The target is the Drosophila MD-2-related lipid-recognition domain-containing protein.

Target sequence: MYFRIGIIFYLWHLYRVCADSALVYKSTNIECFPDPAFAVNATCYLKAINWNKAVAYMDCDLILPLANTSVHIELFKRDYSNRYHPFLVNAVVNLCDIISKRNFFTYGMMFWKVIKKYTNVNHSCPIKGHLLARNLYIDEKLMPNFPLGFYLFSLKFYENYADGPARFVGTVKFYVNVKEMVKIKQQ

Starting binder: MSDISSEDFAQMVRFFLEIILEAVYSSGGKPSDDFYAKFYLDNPEQERILREVYDELVERLKQ

In silico complex, binder last:
């Protein structure tokens, strides 16, 4: 009887210690490189909220519609020499097919909900006019545990045409530091 | 990556593969034959985990 109660208190204490080691996914930089044939007035920047959080703001005006856009998604992780190396992800996907699909697996649905909440890219192609993102951040509650360190998400956009080669639209680079949460005391 | 647990690595791999493989199949494509060669893997345990999660997700996506 008492031995089992002691095990329960011990396990509860271990749980609390593990929970106190929560990771955060703090955005450290964002870069946008539009092709001026497709987009003008492009801006993107981070707004610091606290030691654990920064949010992204993005704007541009599309000159040409995006009716059939592919995205080349690459993930990089920084090593001890501060050089970025490929890490797990190197894929090409069709943005318009993704936008039209509403029944993803668990992680796909979570990611899509973030896009719908923080951007105006929430309708079917073609994508036209002013594109924006407001208060965009990675919610660590949606994320698995990553190795600590610095990451780069590179998104390269290409518009596909039936009668010609694909054309480069632009690049978005999103930089993240995966770190242990800095506890913030409330006074 | 040497400090990541097998469980954490498996969940991280599942996170990326669910998003990427589902997106590739939704685009009417399939993963390239060299899909694994593009991964930065340090040891056989990580390679085994990647293959197991990949095979599971591909099987689910065929249905």
């Amino acid at each position: 009887m008492y031995f089992r109660i002691g095990i329960i208190f011990y396990l509860w204490h271990l749980y609390r210690v593990c929970a106190d080691s929560a990771l955060v996914y703090k955005s450290t930089n964002i870069e946008c490189f539009p092709d001026p044939a497709f987009a003008v007035n492009a801006t993107c920047y981070l707004k610091a909220i606290n030691w654990n959080k920064a949010v992204a703001y993005m704007d541009c005006d599309l000159i040409l519609p995006l009716a059939n856009t592919s995205v080349h998604i690459e993930l990089f992780k920084r090593d001890y020499s501060n050089r970025y190396h490929p890490f797990l992800v190197n894929a090409v996907v069709n943005l318009c097919d993704i936008i039209s699909k509403r029944n993803f697996f668990t992680y796909g649905m979570m990611f899509w909900k973030v896009i719908k909440k923080y951007t105006n890219v929430n309708h079917s192609c073609p994508i036209k006019g002013h594109l924006l993102a407001r208060n965009l951040y990675i919610d660590e509650k949606l994320m698995p545990n990553f190795p600590l360190g610095f990451y780069l998400f590179s998104l390269k956009f290409y518009e596909n045409y039936a009668d010609g080669p694909a054309r480069f639209v632009g690049t978005v680079k999103f930089y993240v530091n995966v770190k242990e949460m800095v506890k913030i005391k409330q006074q | 990556m040497s400090d990541i647990s097998s469980e954490d690595f498996a969940q991280m791999v599942r996170f990326f593969l669910e998003i990427i493989l589902e997106a590739v199949y939704s685009s009417g494509g399939k993963p390239s034959d060299d899909f694994y060669a593009k991964f930065y893997l340090d040891n056989p345990e990580q390679e085994r985990i990647l293959r197991e999660v990949y095979d599971e997700l591909v099987e689910r996506l065929k249905q």

All structures and binding outcomes here are computed predictions, not measurements.

If you tried V to L at position 24 and F to Y at position 35 in the binder, what would you anticipate? V24, in the first helix, grazes target V92 and V93, while loop residue F35 has no steady contact.

A predicted improvement, making this variant the reference, the design that further edits build on. L24 rests against target V93, and Y35 hydrogen-bonds to the backbone of target L88 and N90. The longer side chain or the new hydroxyl could be responsible.

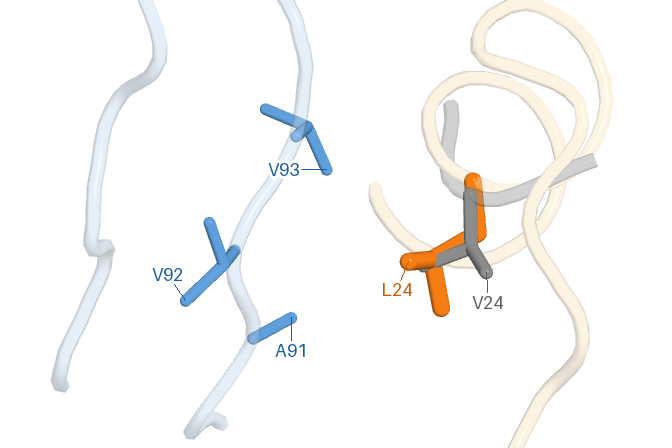
V to L at position 24, with the old side chain gray, the new one orange, and target A91, V92 and V93 blue. Dashes in these pictures mark polar contacts in a single prediction; the description keeps to bonds found in a majority of the models.

Are V to L at position 13 and F to W at position 39 likely to strengthen binding? Binder V13, in the first helix, touches target L88, and strand residue F39 lies along target P86 through N90.

No, they probably weaken it greatly, and the reference stays. The variant has no reliable predicted placement. Both side chains grow, so crowding near target L88 is plausible.

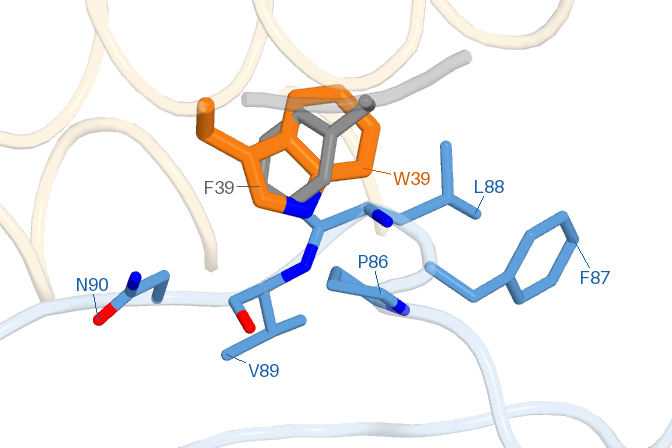
F to W at position 39, overlaid on the earlier pose beside target P86 through N90.

Does R to Y at position 60 damage binding? Binder R60, in the second helix, leans on target F105.

It does; predicted binding suffers badly, and the edit is dropped. No dependable pose emerges. A rigid ring may not fit where arginine's flexible chain does, or the lost charge may matter.

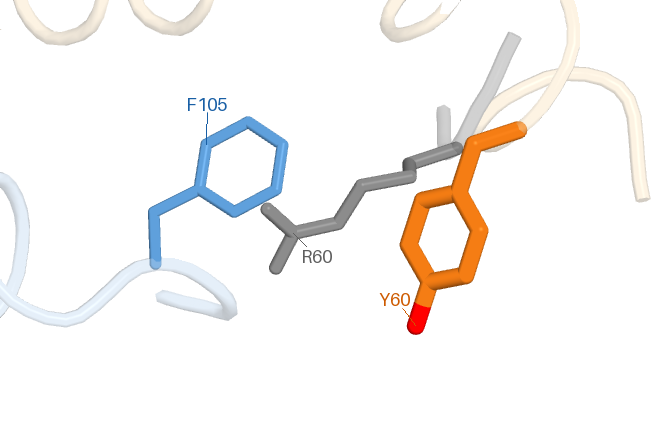
R to Y at position 60, overlaid on the earlier pose beside target F105.

I need a binder at least as good as the reference. Do F to P at position 15 and L to Y at position 61 clear that bar? In the binder's helices, F15 touches target Y107, M143, P144 and F146, and L61 touches target F105.

No, the variant is predicted to fall short. The pose shifts, P15 keeps only target Y107, and Y61 has no steady contact. Proline removes an aromatic ring and may distort the helix, though either edit could contribute.

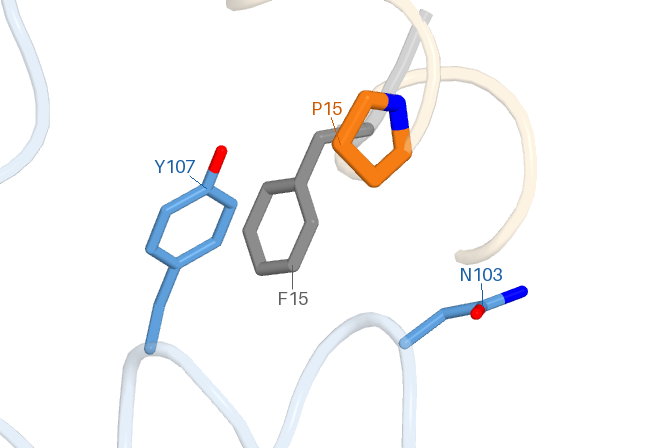
F to P at position 15 near target N103 and Y107, with the old binder overlaid on the new pose.

What would you anticipate from E to S at position 22? Binder E22, in the first helix, lies against target N103, F104 and F105 and hydrogen-bonds to the F104 backbone.

An improvement in modelled binding, and a new reference. S22 only brushes target F104, F105 and G108, but the pose shifts, bringing binder F9, I20 and Y25 against target L88, V93 and F104, respectively. A smaller residue may let the helix settle better, despite binder D8 losing target N145.

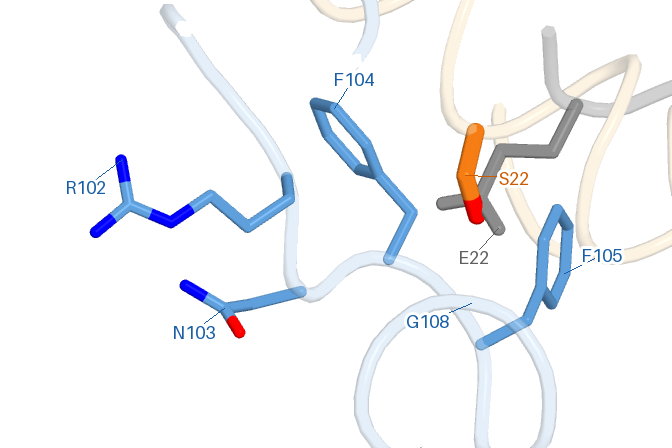
E to S at position 22, with target R102 through F105 and G108.

Are S to A at position 26 and Y to P at position 35 likely to strengthen binding? Binder S26, in the first helix, touches target K101 and hydrogen-bonds to the R102 backbone, while binder Y35 now rests on target V93.

No, they probably weaken it sharply, and neither is kept. The binder cannot be placed with confidence. Proline may restrict the loop, and alanine removes a hydroxyl, but this round cannot separate the effects.

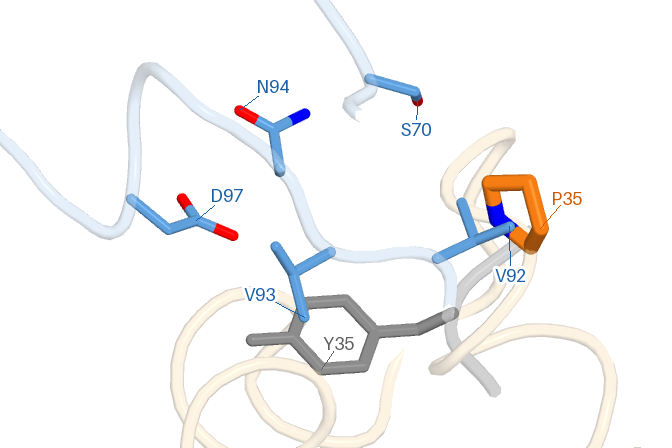
Y to P at position 35, overlaid on the earlier pose near target S70, V92, V93, N94 and D97.

Do F to L at position 16, S to Y at position 22 and L to M at position 61 damage binding? Binder F16, in the first helix, contacts target L75, L88, V89 and F146. Binder S22 grazes target F104, F105 and G108, and binder L61 touches the first two.

They do; predicted binding suffers, so the reference stands. In a shifted pose, L16 keeps the same partners, Y22 meets target N103 through F105, and M61 retains only F105. The contacts gained with S22 disappear, suggesting that bulk there undoes the earlier fit.

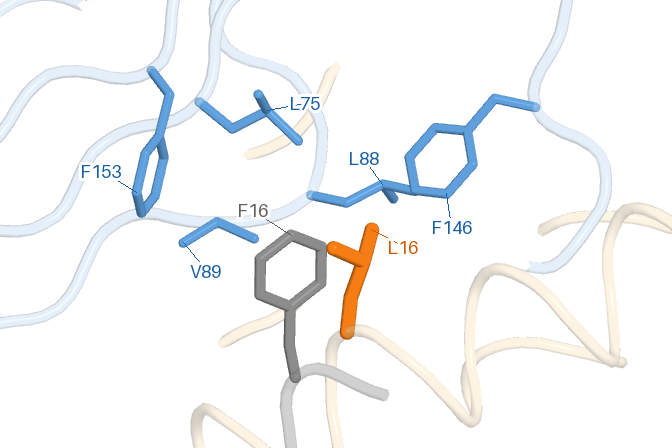
F to L at position 16, with target L75, L88, V89, F146 and F153.

Does a variant with I to V at position 4 and S to G at positions 26 and 27 at least match the reference? Binder loop residue I4 touches target P147. In the first helix, S26 engages target K101 and R102, and S27 skims target D97.

No, it falls far short in the prediction, with no trustworthy pose. Adjacent glycines may loosen the helix, although the shorter side chain at position 4 could also matter.

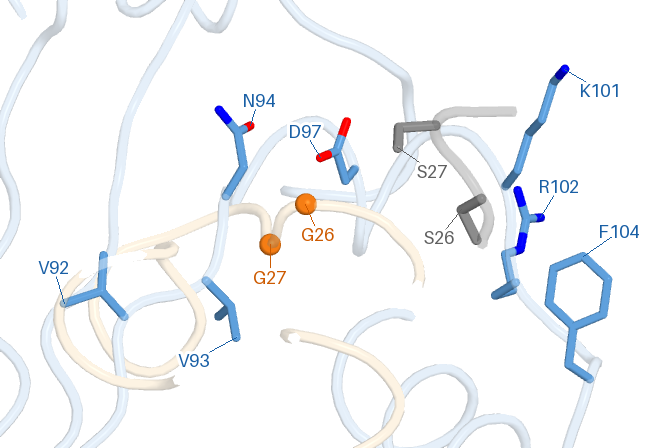
S to G at positions 26 and 27, overlaid on the earlier pose near target N94, D97, K101 and R102.

If you tried L to V at position 24, what would you expect? Binder L24 has no steady target contact in the current reference.

A predicted decline, so leucine stays. V24 grazes target A91 through V93, while binder I20 loses target V93 and binder D34 loses its hydrogen bond to target S70. Leucine may help indirectly, by supporting its neighbors.

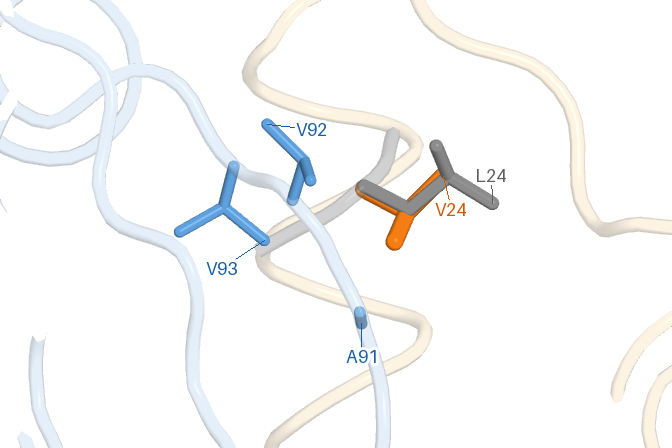
L to V at position 24 near target A91 through V93, with the old binder overlaid on the new pose.

Are F to N at position 15, S to V at position 22 and F to Y at position 39 likely to strengthen binding? Binder F15 touches target Y107, M143 and P144; S22 brushes target F104, F105 and G108; and F39 contacts target L88 and V89.

No, they probably weaken it severely, and all are dropped. No convincing pose appears. Polar asparagine may suit the hydrophobic patch poorly, but no edit is isolated here.

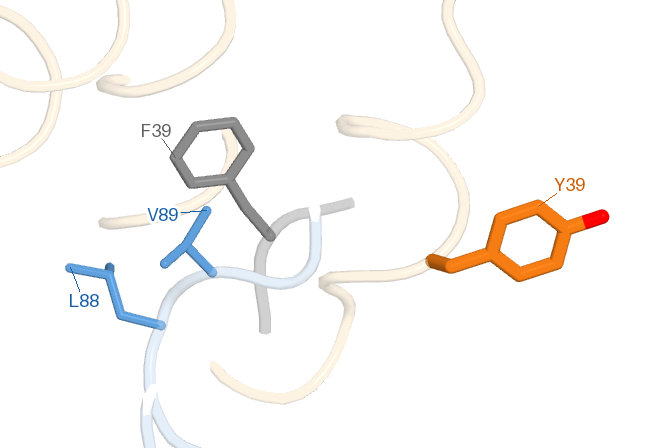
F to Y at position 39, overlaid on the earlier pose beside target L88 and V89.

Is binding damaged by F to I at position 16, S to A at position 26 and Y to D at position 36? Binder F16 contacts target L75, L88, V89 and F146, and S26 engages target K101 and R102. Binder strand residue Y36 lies along target N90 through V92, hydrogen-bonding to H72 and pairing backbones with V92.

It is; modelled binding suffers, and the reference holds. The pose shifts, I16 loses target L75, A26 meets target I98 and K101, and D36 merely grazes target N90. Lost strand pairing and reduced hydrophobic contact are both plausible causes.

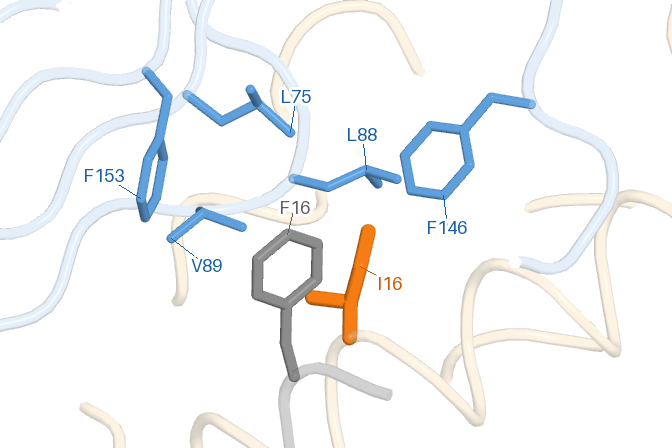
F to I at position 16, with target L75, L88, V89, F146 and F153.

With the reference as the bar, do D to K at position 33, Y to M at position 35 and V to I at position 58 clear it? Binder Y35 touches target V93, while loop residue D33 and second-helix residue V58 lack steady target contacts.

Yes, the variant is predicted to surpass it and becomes the reference. M35 only skims target V92 and V93, and K33 and I58 make no steady contact. Binder I20 gains target A91, while binder A23 loses target I98. These contacts do not clearly explain the gain.

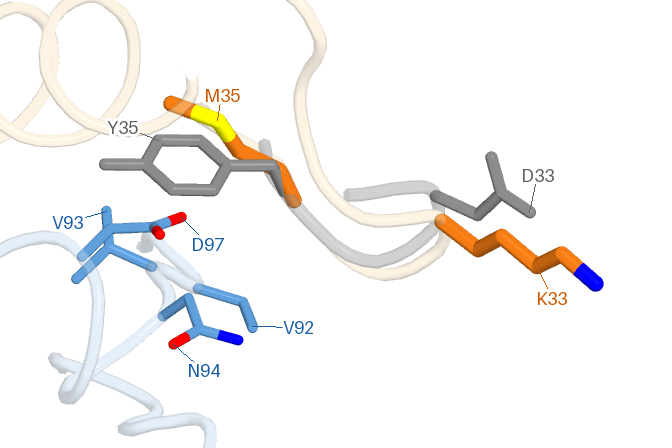
Y to M at position 35 and D to K at position 33, with target V92, V93, N94 and D97.

What outcome would you anticipate for M to Y at position 12? Binder M12, in the first helix, nestles among target F87, L88, P144, F146 and P147.

A decline in predicted binding, so methionine remains. Y12 gains a hydrogen bond to the backbone of target N145 but loses target F87. A flexible, nonpolar chain probably fits this patch better.

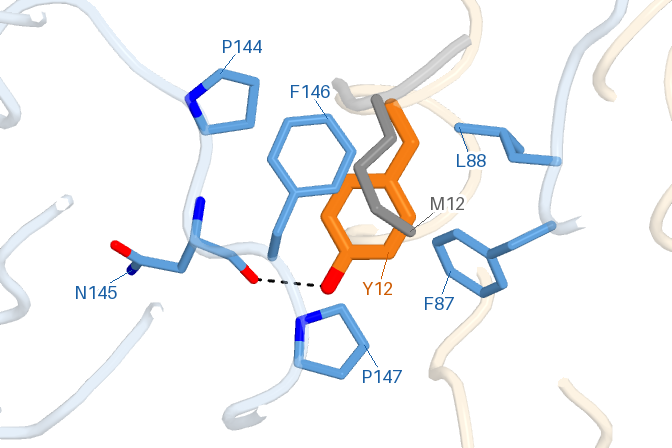
M to Y at position 12, with target F87, L88 and P144 through P147.

Is S to T at position 22 likely to strengthen binding? Binder S22 now hydrogen-bonds to target N103.

No, it is probably neutral, and serine stays. T22 keeps the hydrogen bond and also rests against N103, suggesting that either small hydroxyl-bearing residue fits.

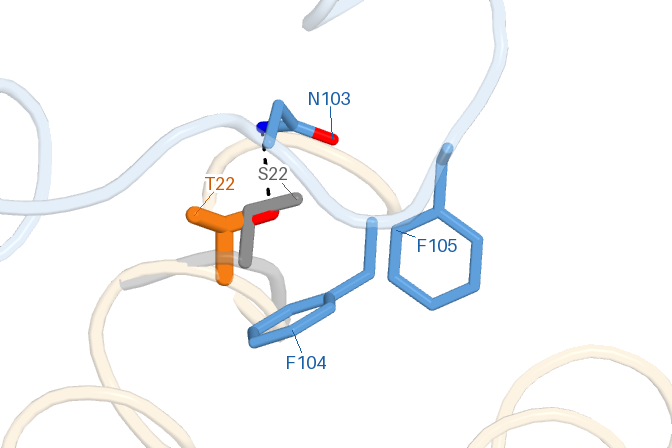
S to T at position 22, with target N103, F104 and F105.

Does M to E at position 1 damage binding? M1, in the binder's opening loop, covers target F87 and L88.

It does; computed binding suffers greatly, and the edit is dropped. E1 has no steady contact, and binder Y36 loses target N90 and V92, including the backbone pairing. A charge is probably unwelcome beside this hydrophobic patch.

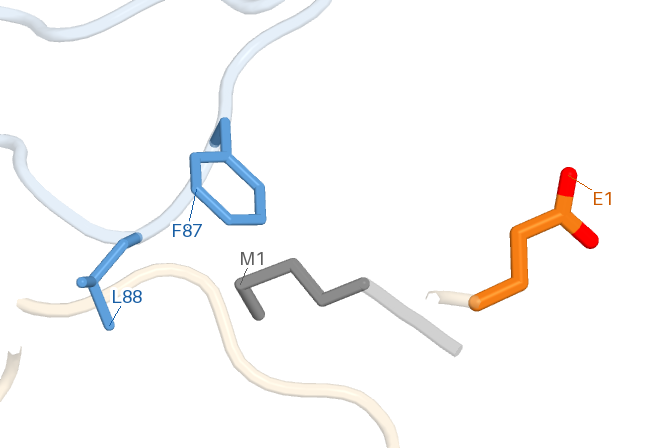
M to E at position 1, with target F87 and L88.

Can F to Y at position 16, L to K at position 21 and S to D at position 32 match the reference? Binder F16 sits among target L75, L88, V89 and F146. Helix residue L21 grazes target F105, and loop residue S32 grazes target N94.

No, the variant is predicted to fall far short and has no reliable placement. Burying a hydroxyl at position 16 may be costly, as may either new charge.

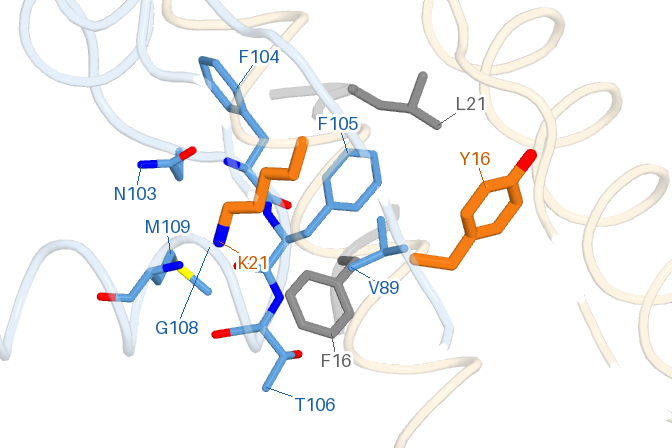
F to Y at position 16 and L to K at position 21, overlaid on the earlier pose near target V89 and N103 through T106.

If you tried Q to V at position 11, what would you anticipate? Binder Q11, in the first helix, hydrogen-bonds to target Y107 and touches target P144.

A predicted decline, leaving the reference unchanged. V11 keeps P144, but its side chain cannot hydrogen-bond, and binder R14 also loses Y107. The reduced hold on that tyrosine is the likely cost.

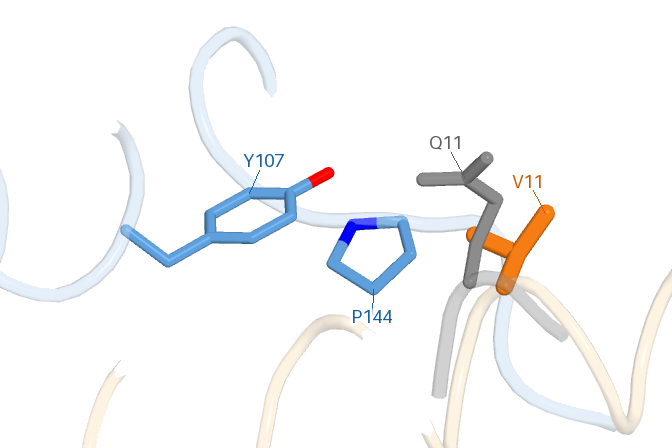
Q to V at position 11, with target Y107 and P144.

Are K to Y at position 38, L to F at position 57 and L to V at position 61 likely to strengthen binding? Binder strand residue K38 pairs backbones with target N90, while L57 and L61, in the second helix, touch target F105.

No, they probably weaken it greatly, and none is kept. Those contacts survive and Y38 adds target A91, but binder Y36 loses target N90 and V92. Disturbed strand pairing may explain the drop, though the responsible edit is unclear.

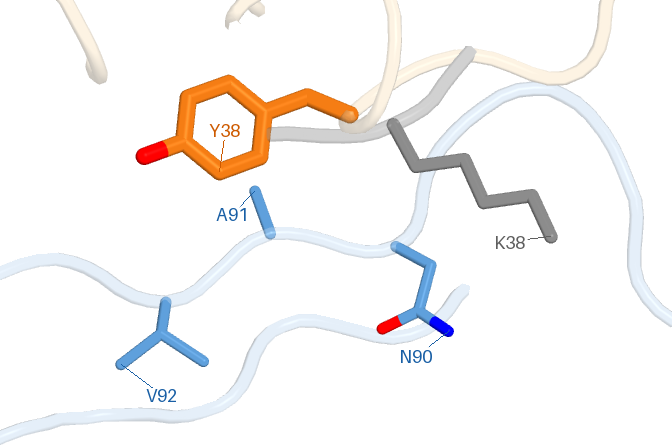
K to Y at position 38, with target N90, A91 and V92.

Which design comes out best overall?

The reference from round 12, predicted to bind far better than the start. It carries E to S at position 22, V to L at position 24, D to K at position 33, F to M at position 35 and V to I at position 58.

Its sequence: MSDISSEDFAQMVRFFLEIILSALYSSGGKPSKDMYAKFYLDNPEQERILREVYDELIERLKQ

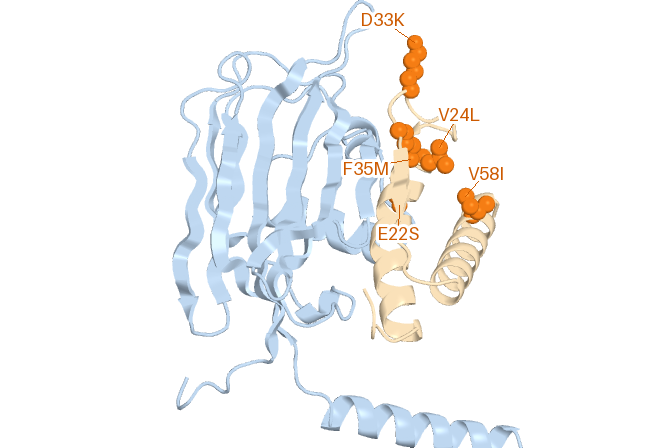
The whole final complex, with the target pale blue, the binder pale orange and side chains that differ from the start as orange spheres.

What does this target want from a binder?

The predictions favor nonpolar side chains against its hydrophobic patches: methionine at binder positions 1 and 12 beside target F87 and L88, phenylalanine at 15 against target Y107, M143 and P144, and phenylalanine at 16 among target L75, L88, V89 and F146. They also favor glutamine at 11 to bond with target Y107, serine or threonine at 22, and a supporting leucine at 24. The favored design pairs the backbones of binder Y36 and K38 with target V92 and N90, and sets binder L57, R60 and L61 against target F105.

The predictions disfavor glutamate at binder position 1, tyrosine at 12 or 60, and valine at 11 or 24. Less certainly, since these came in combined edits, they argue against proline or paired glycines in the first helix, polar groups at 15 and 16, and changes that pull binder Y36 off the target's strand.